Shaping a nanobody against an anti-sigma factor antagonist

How does a protein cover a greasy patch while satisfying the charges and polar groups around it? That was the problem posed by our target, an anti-sigma factor antagonist from Actinomycetes, whose helices presented hydrophobic side chains among arginines and acids, beside a loop with exposed backbone.

The target sequence: MKQLQQRTTYVQSIPVVSLSGEIDMMSSAPVTSNLAALLDRKPPALVVDLREVRFFGSGGIRTLVETQNTADELGVRFGVVSDSRIVLRPLQMTAVDQLLLIFGSVDNAVTALANTR

The starting nanobody: EVQLVESGGGVVQPGGSLRLSCAASGFTDGSYFDYWYRQAAGIERELIAYILDGGLSRYVDSVKGRFTISRDNSENTMYLQMNSLRAEDTGLYYCARGPFNDEDLQSDDDDNFHWGQGTLVTVSS

Structure prediction before any mutation:
């Protein structure tokens, strides 16, 4: 049985949502809801860390697109962290990577996003 | 056989508007990304916008606020409304369609991505 887990931590007051496991159409809705709830609080930025994701499909892509659009509406910067082909390949195949801010580490994401409001 | 056919290109003055259409035929039922790309002379083809089912869309910064991508599923047609056109918008505009399912997203095969023939947009005084 696959399990998607979410853990939220804060780095420089920026919520960092770390995901592990498989993100697909069935598991992505709770992620989308959690990210939207965090965005509604208008944090300095939002970071999603996908480095521990073992499967990233169309549901994950839809979640990232929806989250970025909501972040834009609320004036919140949104960053995605991944260094894995499992995540980067589907993003490249759909060109979604061209319209997201993608970082190799949480430290890089927080540094970049903390400099801008 | 799958096919994408663009139309609506032409000559327009700076500040003007054009609406491009992309008619899709031969595709199976399913979820797809639909794209607009453009290519200016001497430059590689660049993505300018995409849309997926449910109307989720995104744009590159250079066209955001001026261009609107939309899809009419009942007509199997995608559109690009281009307003406030500038000289740098001149180029050949392509529609494209890629799959949005997990099997194809994990595939090493690029044959799942389809291109139209292109329609020319010229923005000039």
């Amino acid at each position: 049985m696959k399990q998607l887990q979410q853990r939220t931590t804060y780095v420089q007051s920026i919520p960092v949502v770390s995901l592990s496991g498989e993100i697909d159409m069935m598991s992505s809705a709770p992620v989308t809801s959690n990210l939207a709830a965090l965005l509604d609080r208008k944090p300095p930025a939002l970071v999603v860390d996908l480095r521990e994701v073992r499967f990233f499909g169309s549901g994950g892509i839809r979640t990232l697109v929806e989250t970025q659009n909501t972040a834009d509406e609320l004036g919140v910067r949104f960053g995605v962290v991944s260094d894995s082909r499992i995540v980067l390949r589907p993003l490249q195949m759909t060109a979604v990577d061209q319209l997201l801010l993608i970082f190799g580490s949480v430290d890089n994401a927080v540094t970049a996003l903390a400099n801008t409001r | 056989e799958v096919q994408l056919v663009e139309s609506g290109g032409g000559v327009v003055q700076p500040g003007g508007s054009l609406r491009l259409s992309c008619a899709a035929s031969g595709f199976t039922d399913g979820s797809y990304f639909d794209y607009w790309y453009r290519q200016a002379a001497g430059i590689e083809r660049e993505l300018i916008a995409y849309i997926l089912d449910g109307g989720l869309s995104r744009y590159v910064d250079s066209v955001k606020g001026r261009f609107t991508i939309s899809r009419d599923n009942s007509e199997n047609t995608m559109y690009l409304q281009m307003n406030s056109l500038r000289a740098e918008d001149t180029g050949l505009y392509y529609c494209a369609r890629g799959p949005f399912n997990d099997e194809d997203l994990q595939s090493d095969d690029d044959d799942n991505f389809h291109w139209g023939q292109g329609t020319l947009v010229t923005v000039s005084s």

Nothing here was measured: the structures were predicted, and each effect on binding was judged from how a model rated the interface. Residues are numbered sequentially along each chain, with no antibody scheme.

At the start, the binder's CDR2 lay against target V65, N69 and L99, its CDR1 met target T94, and its CDR3 reached from target F55 to R89. Each variant was compared with the parent sequence, meaning the best design up to that point.

D102H, in CDR3, came out far behind in the prediction. The aspartate had rested against target F55 and hydrogen-bonded to both the backbone and side chain of target S58. With histidine, the binder could not be placed reliably, suggesting that the ring was a poor substitute for a carboxylate accepting those bonds.

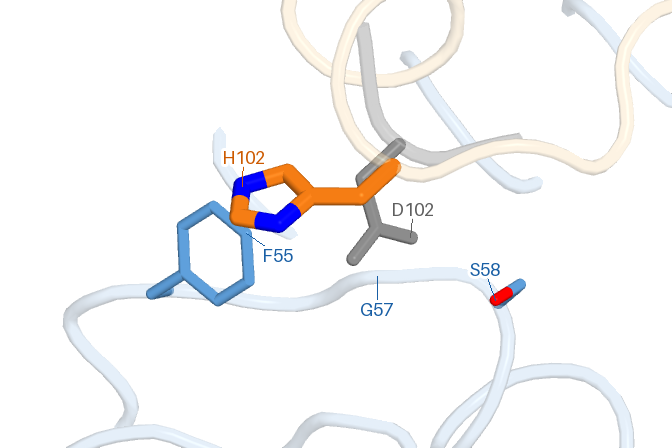
D102H is shown with the old side chain in gray, the new in orange, and target F55, G57 and S58 in blue. Only one of the repeated predictions is pictured each time, with dashes for its possible hydrogen bonds; the text goes by what most predictions agree on, which may be fewer bonds.

With D29S, in CDR1, the modelled interface improved greatly. Neither residue kept a steady hold on the target, so the contacts did not explain the gain. S29 became part of the parent sequence.

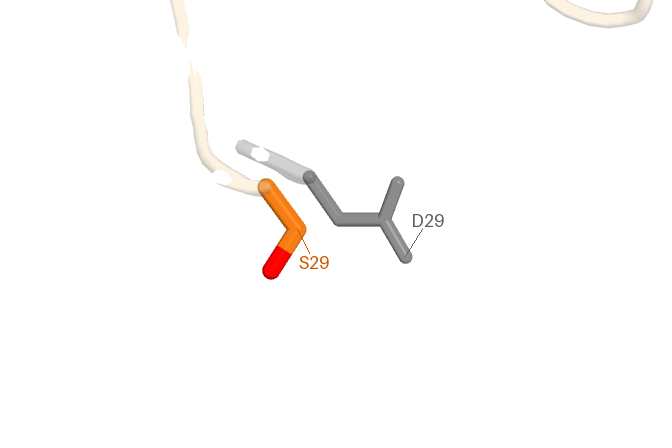
D29S is shown, with no target residue near enough to draw.

The CDR2 replacement L56F made the modelled interface deteriorate sharply. Phenylalanine kept leucine's contacts with target V65 and E66 and added N69. However, binder D53 lost its backbone hydrogen bond to target R62, and binder R58 lost its packing against target V65 and its bond to N69, while gaining one to the target's L99 backbone. The larger ring may have unsettled its neighbors.

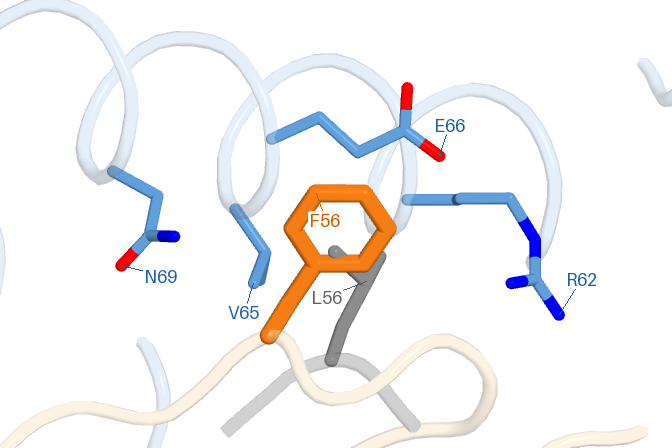
L56F appears beside target R62, V65, E66 and N69.

D110Y, in CDR3, fell far behind in the prediction. The aspartate had paired with target R89 at the start, but in this parent it had no stable partner, and tyrosine found none either. Binder L56 lost contact with target V65, though the cause of so large a drop remained unclear.

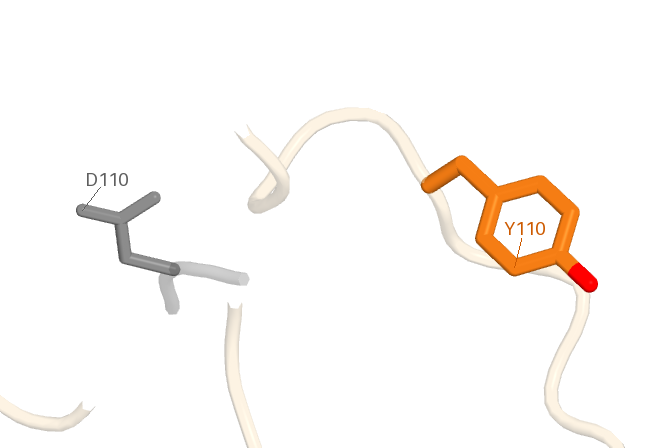
D110Y is shown with the old binder laid onto the new pose and no target residue within drawing range.

For L105A, also in CDR3, the modelled interface deteriorated greatly. Leucine had packed against target S58 and I61, whereas alanine only grazed target R89 and P90. Binder R58 gained a hydrogen bond to the backbone of target L99, but a methyl group was probably too small to fill leucine's space.

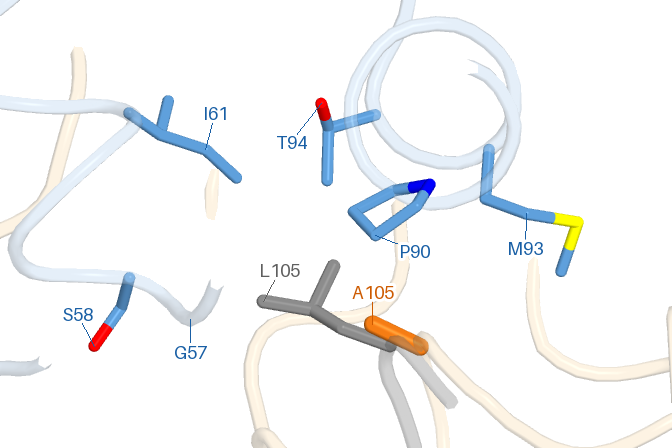
L105A is drawn among target S58, I61, P90 and T94.

Y50H put the variant far behind its parent in the prediction. This CDR2 tyrosine had covered target V65, V96 and L99, and histidine yielded no dependable arrangement of the complex. A smaller, more polar ring presumably suited those hydrophobic side chains poorly.

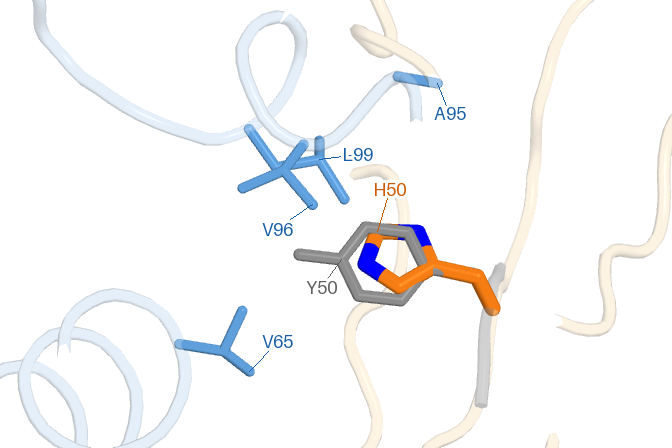
The Y50H variant is laid onto the earlier design's pose, beside target V65, V96 and L99.

D104L left the modelled interface about level. Aspartate and leucine alike only brushed target M93 from this CDR3 position, and the parent sequence stayed as it was.

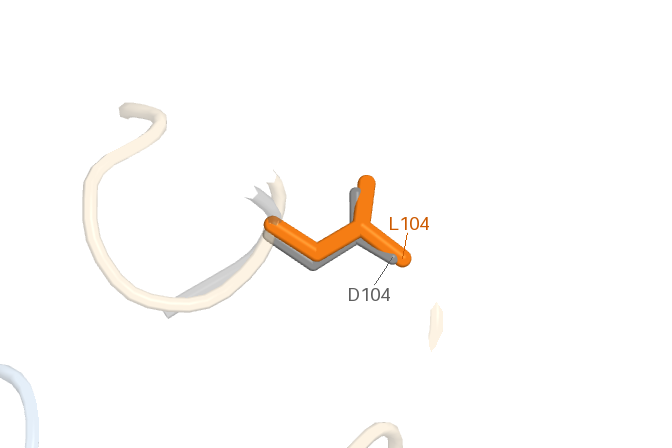
D104L appears without target residues, none being close enough to draw.

F113R, in CDR3, came out ahead in the prediction. Phenylalanine had skimmed target M93, and arginine touched M93 and A95 just as lightly. The benefit may have been indirect, since the backbone of binder D109 gained a hydrogen bond to target R89 and binder N112 settled against target M93. R113 was carried forward with S29.

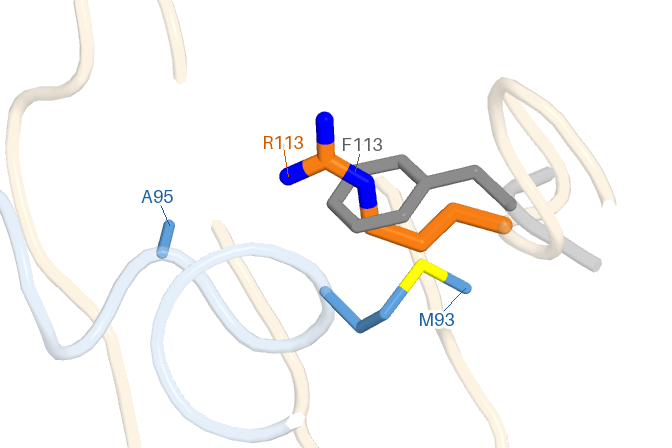
F113R is shown near target M93 and A95.

With F33I, in CDR1, the modelled interface improved. Phenylalanine had pressed against target I61, T94 and V96, while isoleucine scarcely reached the latter two. Binder L52 now met target V65, binder L56 met target R62, and binder R58 bonded to the target's L99 backbone. In exchange, binder R58 and L105 stopped packing against target N69 and I61, respectively, and binder S107 lost its backbone bond to target R89. Perhaps the smaller side chain let CDR2 seat more closely. I33 joined the parent sequence.

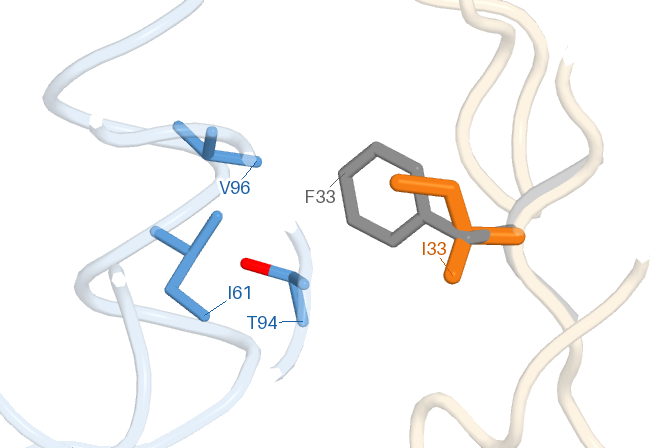
F33I is drawn with target I61, T94 and V96.

D110W made no appreciable difference to the prediction and was not kept. In this parent the aspartate formed a salt bridge with target R89, which tryptophan traded for packing against target R89, Q92 and M93. That may have been compensation which tyrosine, in an earlier parent, never found.

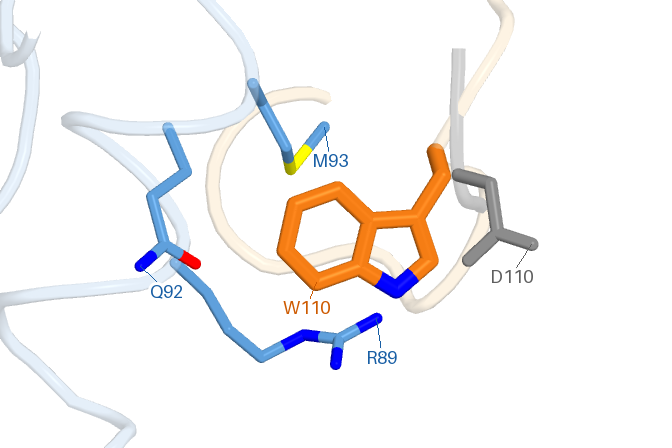
D110W appears alongside target R89, Q92 and M93.

Q106A, in CDR3, came out even in the prediction. Glutamine had leaned on target F55 and hydrogen-bonded to the backbone of target F56. Alanine only grazed target R89, but the backbones of binder L105 and S107 gained bonds to that arginine, possibly offsetting the loss. The parent kept glutamine.

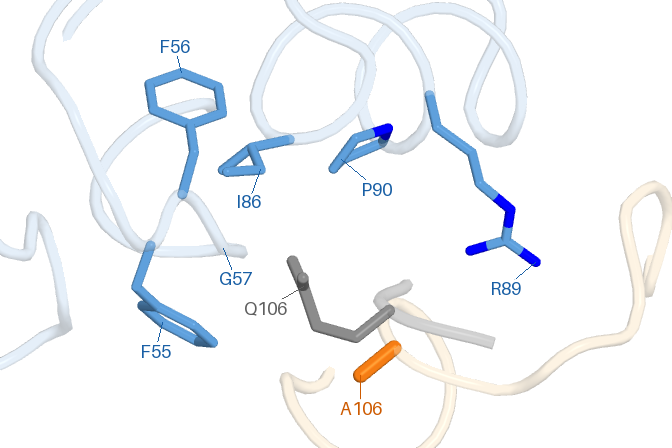
Q106A is shown with target F55, F56 and R89.

With D104M, the modelled interface held steady. Methionine, like aspartate, made only glancing contact with target M93, so a second hydrophobic side chain here brought no advantage, and aspartate stayed.

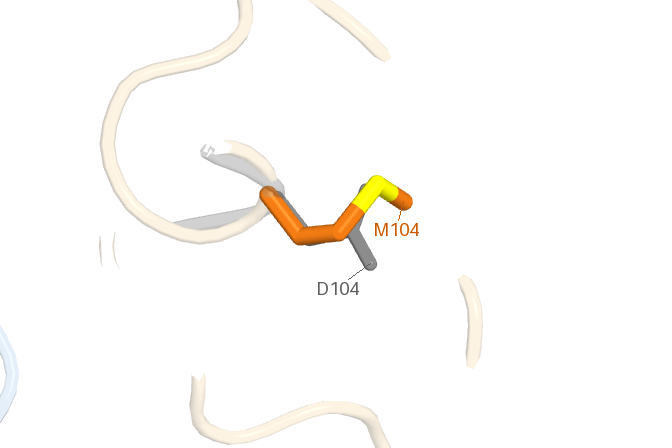
D104M is pictured with no target residue close enough to include.

Q106I roughly matched the parent in the prediction and was set aside. Isoleucine preserved the packing against target F55 but gave up the hydrogen bond to target F56, suggesting that this bond was dispensable.

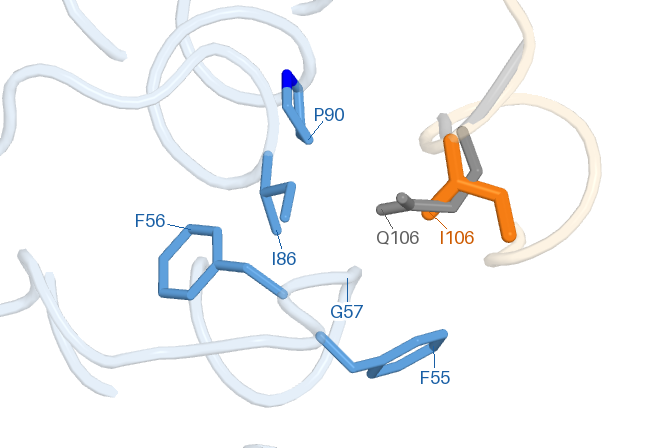
Q106I appears near target F55, F56 and I86.

Y50F left the modelled interface essentially unchanged. Phenylalanine covered the same target residues, V65, V96 and L99. Set beside the histidine result, this implied that the hydrophobic ring mattered and the hydroxyl added little. Tyrosine remained in the parent.

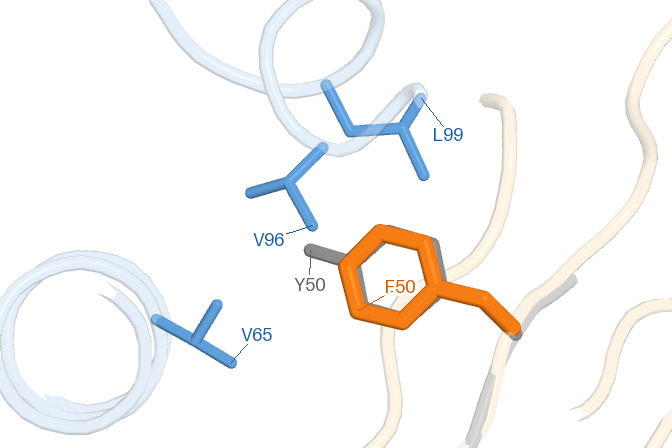
Y50F is drawn against target V65, V96 and L99.

L105F came out neither ahead nor behind in the prediction and was not adopted. Leucine in this parent packed only against target S58, while phenylalanine also reached G57, I61, P90 and T94. Binder D102 gained contact with target G57 and binder S107 bonded to target R89, but binder Q106 lost its hold on target F55 and F56. The gains and losses may have cancelled.

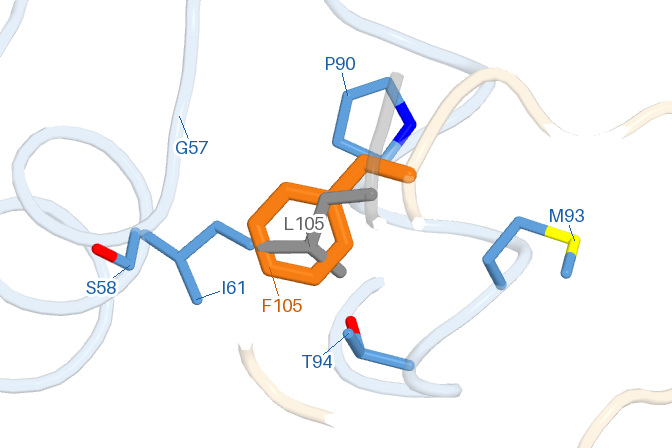
L105F is shown among target G57, S58, I61, P90 and T94.

For L105V, the prediction was about level, and leucine stayed. Valine exchanged target S58 for G57, I61, P90 and T94. Binder S107 gained its backbone bond to target R89, while binder L56 parted from target R62. The position seemed to accept several hydrophobic shapes larger than alanine, although alanine had been tried in an earlier parent.

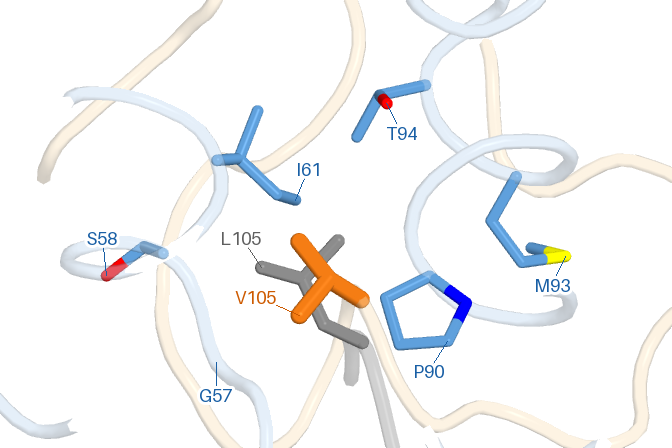
L105V appears with target G57, S58, I61, P90 and T94.

D102E kept the modelled interface on a par with the parent, which retained aspartate. Glutamate preserved the contact with target F55 and both hydrogen bonds to target S58. It also reached target G57, and the backbone of binder S107 bonded to target R89. Given the histidine result, the carboxylate appeared to matter more than the length of its tether.

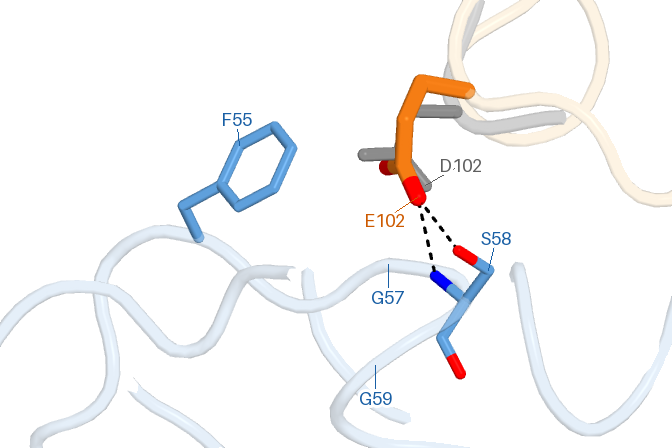
D102E is drawn beside target F55, G57, S58 and G59.

Q106G hardly moved the prediction and was not carried forward. Glycine surrendered the contacts with target F55 and F56, and nothing new appeared elsewhere. This argued that glutamine's side chain contributed little, and that alanine had needed no compensation.

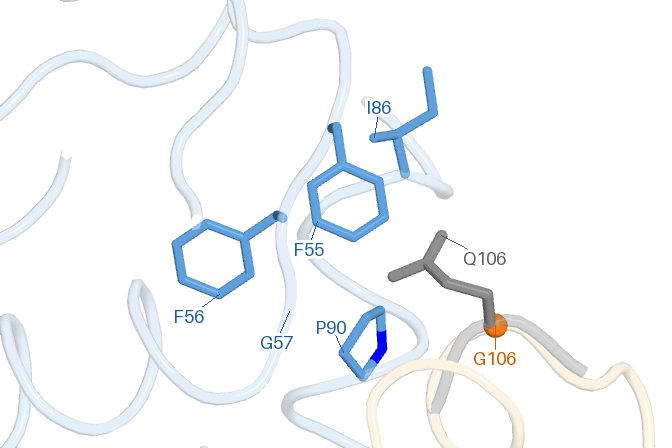
Q106G is shown near target F55, F56 and G57.

The best design overall combined D29S, F113R and F33I. It came out far ahead of the start in the prediction, with a confidently modelled interface.

Its sequence: EVQLVESGGGVVQPGGSLRLSCAASGFTSGSYIDYWYRQAAGIERELIAYILDGGLSRYVDSVKGRFTISRDNSENTMYLQMNSLRAEDTGLYYCARGPFNDEDLQSDDDDNRHWGQGTLVTVSS

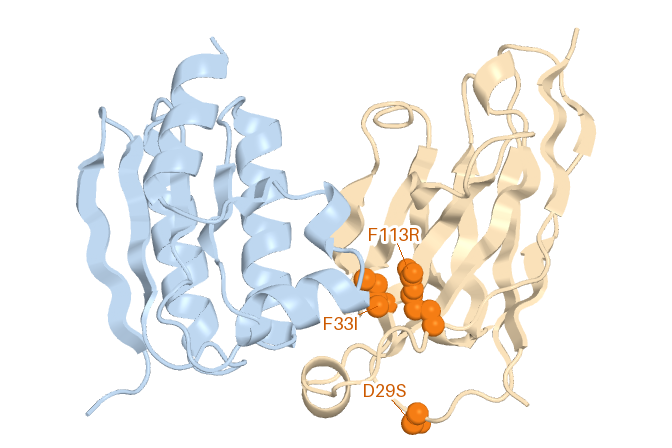
The whole final complex is shown with the target in pale blue, the binder in pale orange, and the side chains from D29S, F33I and F113R as orange spheres.

So what did this target want from a binder? The predictions favored a carboxylate at binder position 102, either aspartate or glutamate, to bond with target S58. They favored tyrosine or phenylalanine at binder position 50 over target V65, V96 and L99, and a hydrophobic side chain larger than alanine at binder position 105. Around these, binder Y35 bonded to target T94, binder R58 engaged target N69 and D72, binder F100 covered target I61, and binder D108 paired with target R85, although those four positions were never varied.

The predictions also preferred serine at binder position 29, isoleucine at 33 and arginine at 113, even though these touched the target lightly at most. Binder positions 104 and 106 tolerated everything tried, and 110 accepted aspartate or tryptophan beside target R89. The binder residues to avoid were histidine at 50 or 102, alanine at 105, phenylalanine in place of leucine at 56 and, at least in the parent where it was tried, tyrosine at 110.